An arginine sits on a loop of this target, a DUF35 domain-containing protein from Sphingosinicella, surrounded by cysteines, leucines and a second arginine. The binder facing it is a nanobody. Every structure and binding outcome here is computed, not measured.

Target: MTIHLQTCTACGAHQYPERDLCRTCLSDALVRTENDGRGRLIAATTLHRSLEPDTALPLRIGTVALDADVRVIAFLGDGVQPGDRVALKAAADAEQNQVFTAEKDPADA

Starting nanobody: QVQLQESGGGLVQAGGSLRLSCAASGSTSSIDTTGWYRQAPGKEREFVAGISRDGETYYADSVKGRFTISRDNDTVYLQMNSLKPEDTAVYYCAALAYIGGSYYDLEPYWGQGTQVTVSS

Here is the predicted structure of the unmutated complex.
């Protein structure tokens, strides 16, 4: 499964979430592109509270630095720790936005 | 919050020069990328030039070699040389700035615009 990022066709930078302007060069030449979602977990935190009554707690979330030089927030699979190589899976929320889950990258863990 | 105020517009003959300024105020330390857009009558707003936080500069093809963007503290400049009638437009300063210091809360801010008129 792939994820989607924006790519600026004027300067080549990638970004997420989708915005009207490129954060690197300010151009509006942005297109949606597929991405393999590979990167490194750089920070993790644990949520001990949720407003959703059926949500399993605690939840782990973290910041993933994608190889495309984009940082995203993801839910963390079991055993994923800062420093690990990860691959993202995407699901859609109610507004069709991507919700990421990071799993250990099985390639060279 | 960030406020942007353009200045330096006016009437100039073709082949002439103008220098636009964009002064930022408010939470200016949160500004990442700043630049210029323009809109001619009956046309959509178009990118002119940008300058990143690190000082890298970017230009639309139509202005390369004629326009130079630069930054000094909280003021961004657009030096416009060799002006042509097709450069006639309202020029808008634009900036991307973080709200609340979060990497994920990057928002666009726009100035009110300054008129540039290039007569033939």
């Amino acid at each position: 499964m792939t994820i989607h990022l924006q790519t600026c066709t004027a300067c080549g930078a990638h970004q997420y979430p989708e915005r009207d302007l490129c954060r690197t060069c300010l151009s509006d030449a942005l297109v949606r592109t597929e991405n393999d979602g590979r990167g490194r977990l750089i920070a993790a935190t644990t949520l001990h509270r949720s407003l959703e009554p059926d949500t399993a707690l605690p939840l782990r979330i973290g910041t993933v630095a994608l190889d495309a030089d984009v940082r995203v927030i993801a839910f963390l699979g079991d055993g994923v720790q800062p420093g690990d190589r990860v691959a993202l899976k995407a699901a859609a929320d109610a507004e069709q936005n991507q919700v990421f889950t990071a799993e250990k990258d099985p390639a060279d863990a | 919050q960030v406020q942007l105020q353009e200045s330096g517009g006016g009437l100039v003959q073709a082949g002439g020069s103008l220098r636009l300024s964009c002064a930022a105020s408010g939470s200016t330390s949160s500004i990442d990328t700043t630049g210029w857009y323009r809109q001619a009558p009956g046309k959509e707003r178009e990118f002119v030039a940008g300058i990143s936080r690190d000082g890298e500069t970017y230009y639309a093809d139509s202005v390369k070699g004629r326009f130079t963007i630069s930054r000094d503290n909280d003021t961004v400049y657009l030096q416009m040389n060799s002006l042509k009638p097709e450069d006639t437009a309202v020029y808008y300063c634009a900036a991307l700035a973080y709200i609340g210091g979060s990497y994920y809360d990057l928002e666009p801010y726009w100035g009110q615009g300054t008129q540039v008129t290039v007569s033939s």

Numbering runs sequentially along each chain, with no antibody scheme. The arginine is the target's R23, and the nanobody meets it with T33 from CDR1 and L96, Y98, Y103 and L106 from CDR3. The framework's Y37 and F47 rest against the target's L26. Each candidate edits the reference, the best nanobody so far.

## Edits in CDR1 and CDR2

Is there any binding benefit from D32→E/T33→E/S52→R? None: it is a large predicted liability. In the reference, T33 hydrogen-bonds to the backbone of the target's R23 and lies against C25 and L26, while D32 and S52 only graze the target. The candidate has no reliable pose. A charge beside those nonpolar side chains may be costly, though the edits can't be separated.

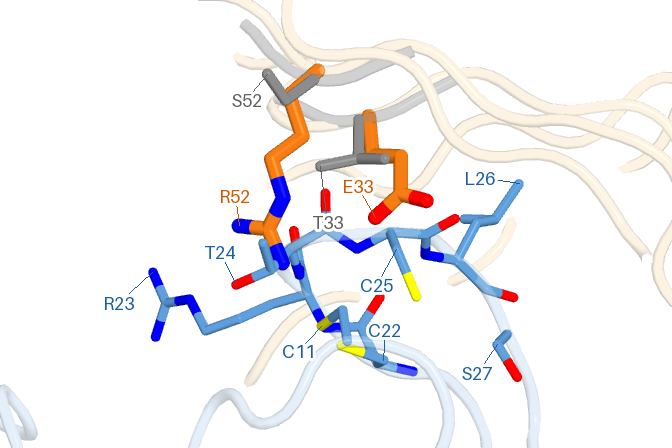
T33→E/S52→R overlaid on the reference pose near the target's R23–L26, with old side chains gray, new ones orange and target residues blue. The close-ups each come from a single predicted structure, whose polar contacts are dashed; some don't hold up in repeat predictions, and the text doesn't count them.

## Position 50

If G50→R were the only difference from the reference, would binding stay the same? No, it is predicted to fall sharply. This CDR2 glycine just brushes the target's C25, and with arginine the model cannot place the nanobody confidently. There is probably too little room for a long side chain.

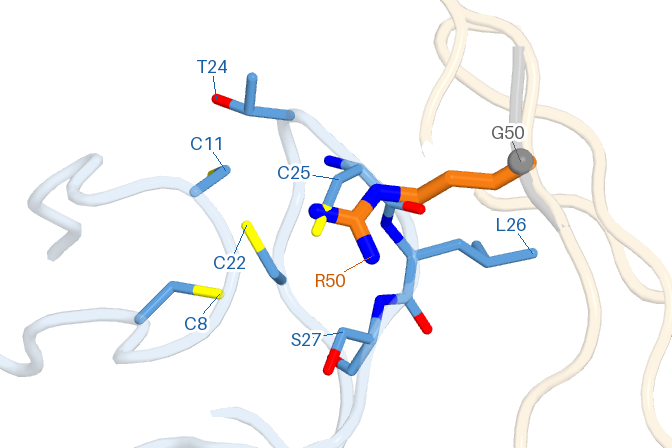
G50→R overlaid on the reference pose near the target's C11, T24 and C25.

## Along CDR3

What's the likely effect of L96→R/Y103→R/Y104→G? Likely a large loss in binding, with no settled pose. The binder's L96 and Y103 both touch the target's R23, so arginines there may repel it. Glycine also removes the ring that Y104 sets against the target's I73.

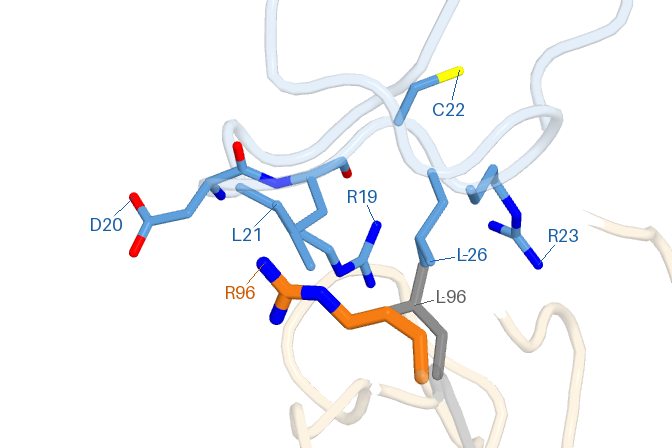
L96→R overlaid on the reference pose near the target's L21, R23 and L26.

## Isoleucine, asparagine, tryptophan

In which direction does T33→I/L96→N/Y103→W push binding? Steeply downward in the prediction, leaving the pose uncertain. Asparagine puts a polar group where leucine meets the target's L21 and L26. Tryptophan is bulkier and lacks the hydroxyl of Y103, which hydrogen-bonds to the target's R23. Either could contribute.

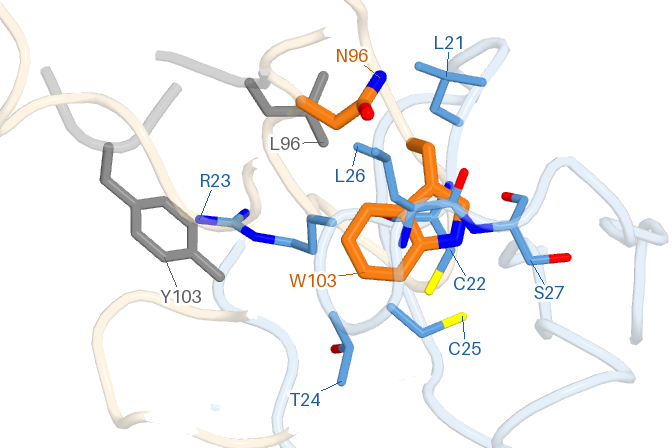
Y103→W/L96→N overlaid on the reference pose near the target's L21, R23 and L26.

## A glycine and two tyrosines

Does binding benefit from G35→N/Y58→F/Y98→F? No, it is expected to suffer badly, and no clear pose emerges. Phenylalanine keeps the ring Y58 lays on the target's C11, T24 and C25, but at 98 it gives up a hydrogen bond to R23. Asparagine may also crowd the target's L26, which G35 skims.

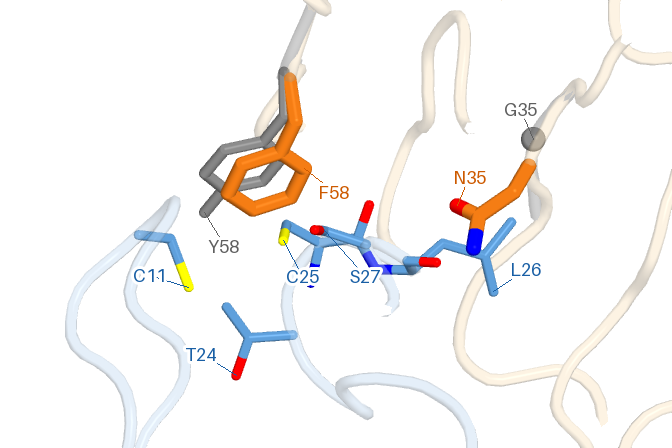
Y58→F/G35→N overlaid on the reference pose near the target's C11, C25 and L26.

## Across the CDRs

With T34→L/S52→Q/L96→R/Y103→W, would binding hold steady? No, modelled binding drops a long way, and the placement is unreliable. The binder's T34 and S52 make only glancing contact to begin with. The other edits again bring positive charge and bulk up to the target's R23, a plausible but unproven cause.

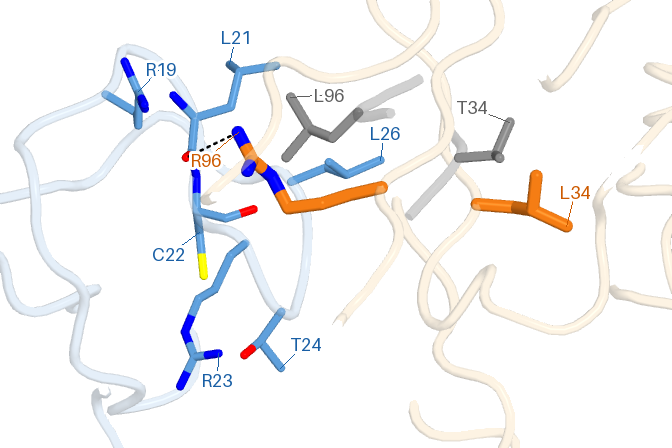
L96→R/T34→L near the target's L21, R23 and L26.

## Positions 50, 58 and 106

What should we expect from G50→L/Y58→T/L106→Q? Probably a heavy loss in binding, with no dependable pose. Leucine adds bulk beside the target's C25, threonine removes the ring covering that cysteine, and glutamine makes a contact with R23 more polar. The blame can't be divided.

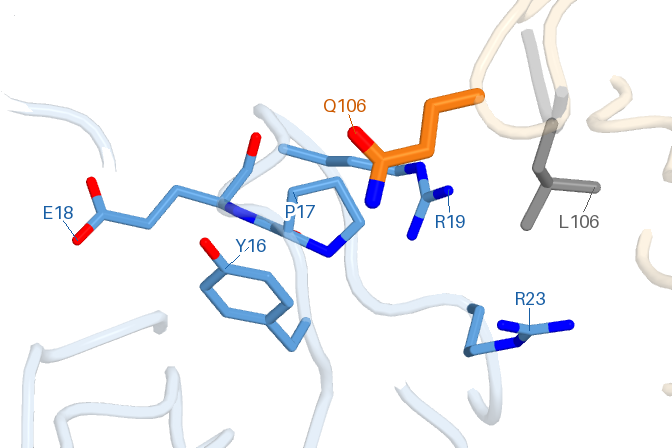
L106→Q overlaid on the reference pose near the target's R19 and R23.

## Nonpolar side chains

Which way does T33→V/G35→W/Y58→V/A94→M move binding? Far down, by prediction, and the pose is unresolved. The binder's G35 and A94 sit at the edge of the target's L26, so much larger replacements may leave that leucine nowhere to go. The ring at 58 is lost too.

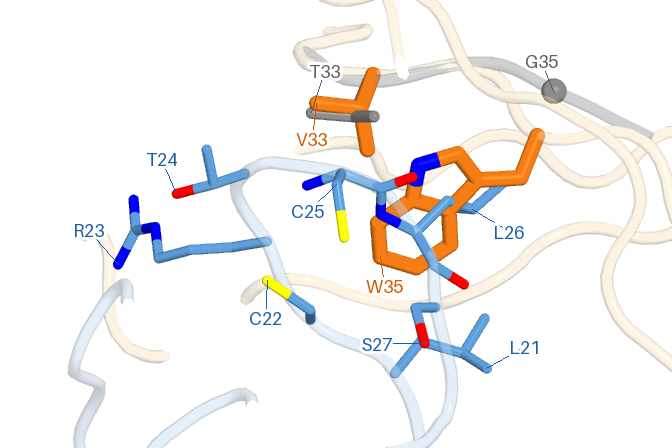
G35→W/T33→V overlaid on the reference pose near the target's C25 and L26.

## Rings for glycines

Is anything gained from T33→N/G35→F/G50→F/Y98→V? Nothing: predicted binding is far weaker, with no convincing pose. Phenylalanines could obstruct the close approach of the target's C25 and L26, and valine cannot make the hydrogen bond Y98 forms with R23.

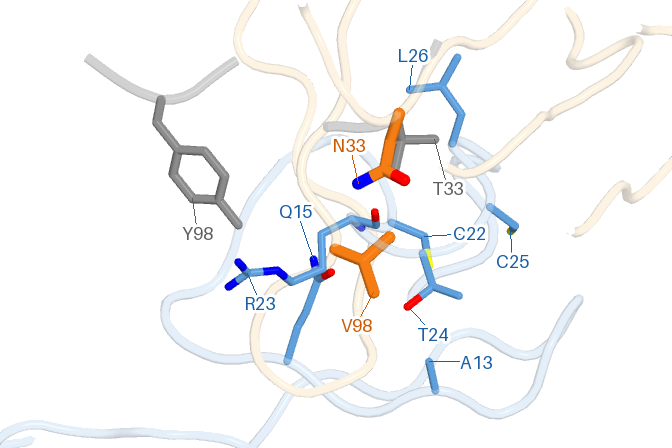
T33→N/Y98→V overlaid on the reference pose near the target's R23, C25 and L26.

## Polar side chains

If only T33→S/G35→N/Y58→T/Y98→Q changed, would binding be unaffected? No, it is computed to decrease greatly, and the model settles on no pose. These residues can all hydrogen-bond, but the binder loses nonpolar surface at 33 and 58, both facing the target's C25, and again fills the space at 35.

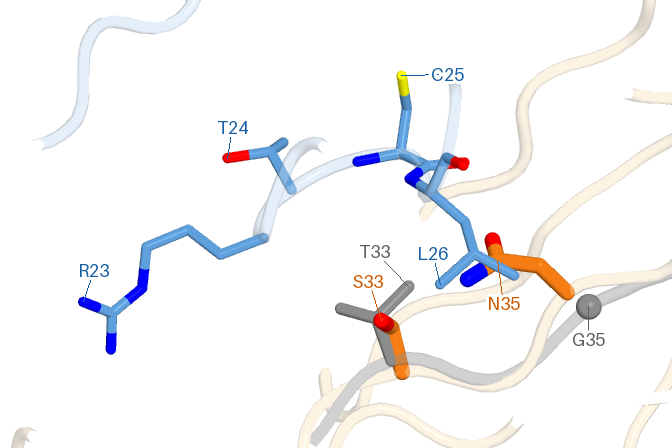
T33→S/G35→N overlaid on the reference pose near the target's C25 and L26.

## Rings and a branch

What is the probable result of T33→F/Y58→H/L96→I/Y104→W? A large predicted loss, without a trustworthy pose. Several swaps look conservative, yet each reshapes a contact: 33 and 58 with the target's C25, 96 with L21, and 104 with I73. The contacts don't single out a cause.

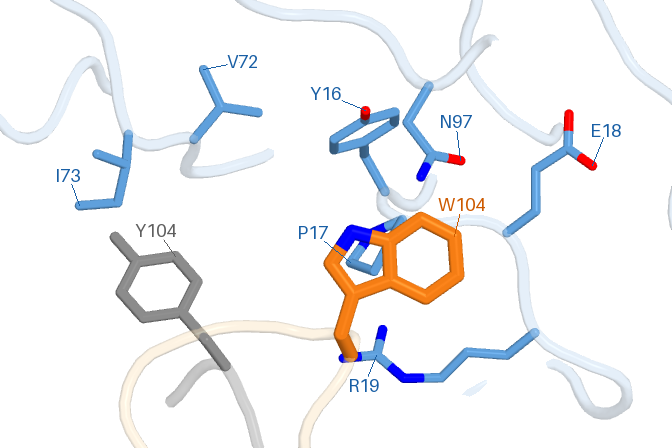
Y104→W overlaid on the reference pose near the target's R19, V72 and I73.

## Acids in CDR3

Where does T33→I/L96→E/Y98→D/Y103→D take binding? Downward in the prediction, though a pose survives. The binder's E96 forms a salt bridge with the target's R19, and D98 and D32 pair with R23. I33 lies against R23, C25 and L26.

However, D103 makes no lasting contact where tyrosine touched the target's R23 and R71, and the binder's F47, Y58 and Y104 each lose an interaction. The salt bridges apparently don't cover those losses.

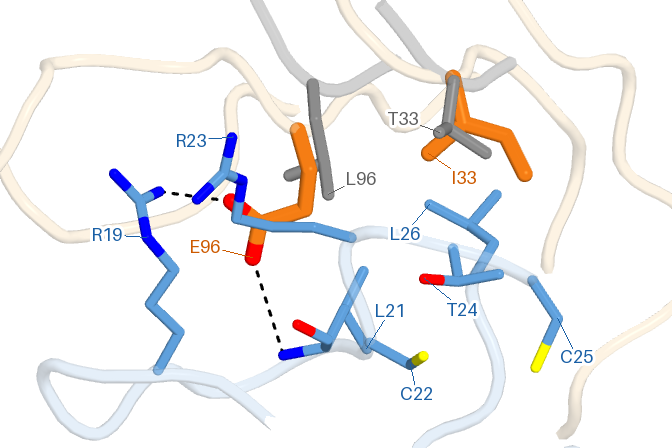
L96→E/T33→I near the target's R19, L21, R23 and L26.

## Position 104

Any binding benefit from Y104→F? Yes, a predicted benefit. The tyrosine touches the target's I73, whereas phenylalanine spreads across R71, V72 and I73 and keeps the backbone hydrogen bond to R19. Dropping the hydroxyl seems to let the ring settle onto this largely nonpolar strand.

Nearby, the binder's E107 gains a salt bridge with the target's R19, while Y103 loses its side-chain hydrogen bond to R23. This candidate becomes the reference.

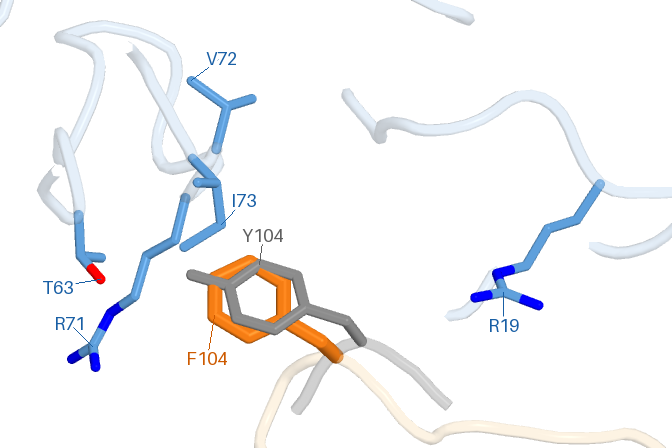
Y104→F near the target's R71, V72 and I73.

## Valines and a glutamine

Would binding stay the same with A94→V/Y103→V/L106→Q? No, it is predicted to decrease. The reference's Y103 lies against the target's R23 and R71 and hydrogen-bonds to R71's backbone, while valine holds no stable contact. Q106 loses leucine's packing on R23 and its backbone bond to R19, and V94 only grazes L21 and L26. A new salt bridge from the binder's D105 to R19 evidently isn't enough.

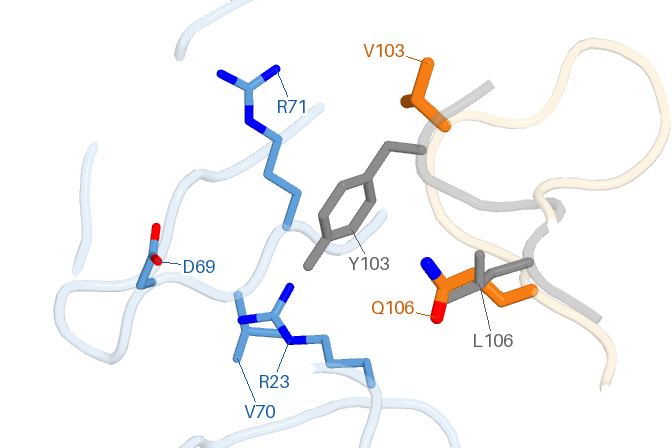
Y103→V/L106→Q near the target's R23 and R71.

## Positions 33, 58, 103 and 104

What's the likely effect of T33→W/Y58→M/Y103→Q/F104→D? Likely a severe loss in binding, with no credible pose. The rings covering the target's cysteines and its R71–I73 strand disappear together, and tryptophan may be too big for the spot beside C25.

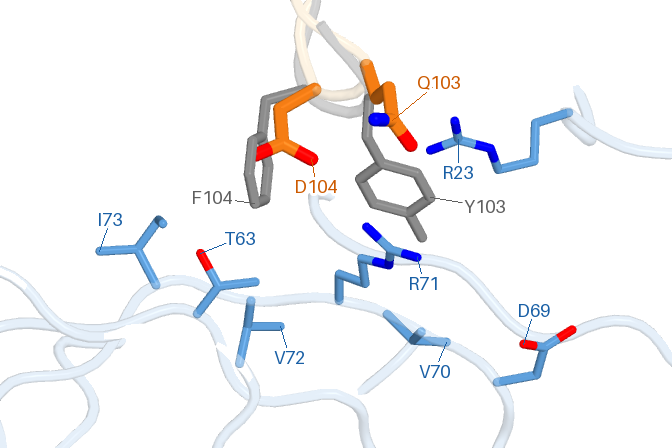
Y103→Q/F104→D overlaid on the reference pose near the target's R23, R71 and I73.

## CDR1 and the ends of CDR3

In which direction does T34→S/A94→V/L106→I/P108→F push binding? Upward, the model predicts. Proline hardly reaches the target's L21, but F108 rests on R19, L21 and L26. I106 keeps the backbone bond to R19 and now packs against both R19 and R23, while S34 and V94 stay peripheral.

The binder's F104 also reaches the target's T63, although L96 lets go of L21 and L26, and T33 loses its bond to R23's backbone. The new ring may be taking over the leucines, but its share isn't isolated. All four edits enter the reference.

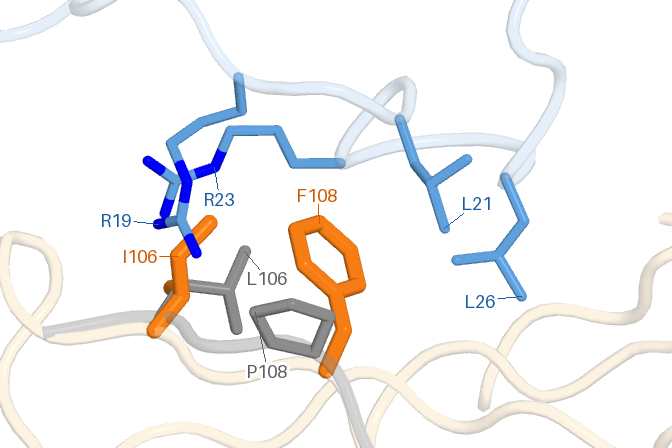
L106→I/P108→F near the target's R19, L21, R23 and L26.

## Positions 33, 96 and 98

Does T33→V/L96→A/Y98→E help binding? Yes, it is expected to. Y98 by now scarcely touches the target's R23, and glutamate forms a salt bridge with it. V33 trades a hydrogen bond to the backbone of the target's T24 for packing on T24, while still covering C25 and L26.

A96 gives up packing on R23 but may make room: the binder's V94 now meets the target's L26, and F108 reaches C22. I106 stops packing on R19, while E107's salt bridge there, which had lapsed, returns. These edits carry forward together.

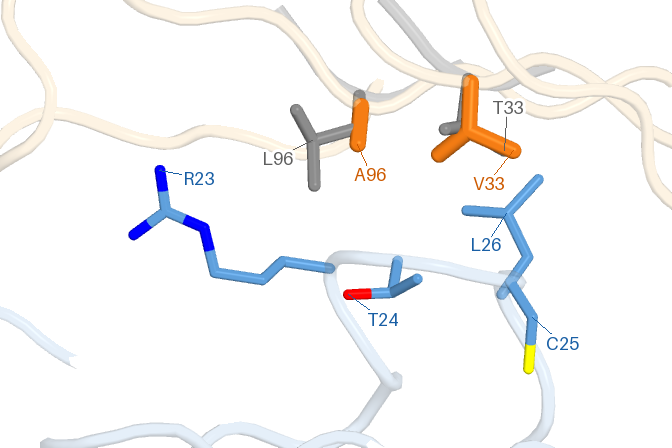
T33→V/L96→A near the target's R23, T24, C25 and L26.

## Acids in CDR2 and CDR3

If G50→D/Y103→D/F104→E were the only difference, would binding remain the same? No, predicted binding falls sharply, and the pose becomes uncertain. Acids might seem suited to the target's R23 and R71, but they replace rings that lie against those arginines and the neighboring strand. Aspartate may also crowd the target's C25.

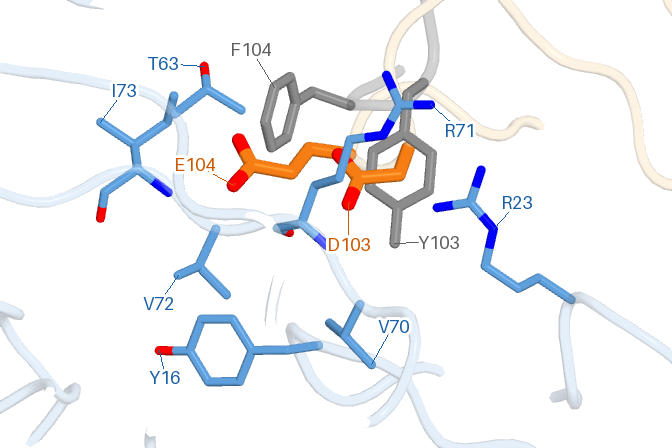
F104→E/Y103→D overlaid on the reference pose near the target's R23, R71 and I73.

## What the target wants

The best design carries T33→V/T34→S/A94→V/L96→A/Y98→E/Y104→F/L106→I/P108→F. It is predicted to bind far better than the start, with a confidently modelled interface.

Final nanobody: QVQLQESGGGLVQAGGSLRLSCAASGSTSSIDVSGWYRQAPGKEREFVAGISRDGETYYADSVKGRFTISRDNDTVYLQMNSLKPEDTAVYYCVAAAEIGGSYFDIEFYWGQGTQVTVSS

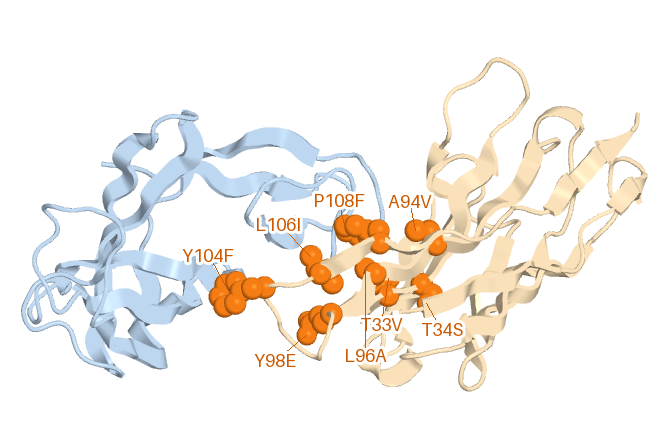
The final complex, with the target pale blue, the binder pale orange and side chains that differ from the start as orange spheres.

The predictions favor nonpolar cover for the target's L21, C25 and L26, supplied by the binder's V33, Y37, F47, Y58, V94, F108 and W110. Y37 also hydrogen-bonds to the backbone of the target's L26 and D28. Along the target's R71–I73 strand, they favor tyrosine at 103 and phenylalanine at 104, the only improvement isolated as a single edit.

The target's arginines appear to want both packing and charge. The binder's E98 pairs with R23 and E107 with R19, while Y103, I106 and F108 lie along R23.

The predictions argue against arginine at binder positions 50 and 96, and against trading the rings at 103 and 104 for acids. Every candidate that enlarges G35 or G50, or replaces Y58 or Y103, fares worse. Most of that evidence comes from combined edits, but it favors keeping those glycines and tyrosines as they are.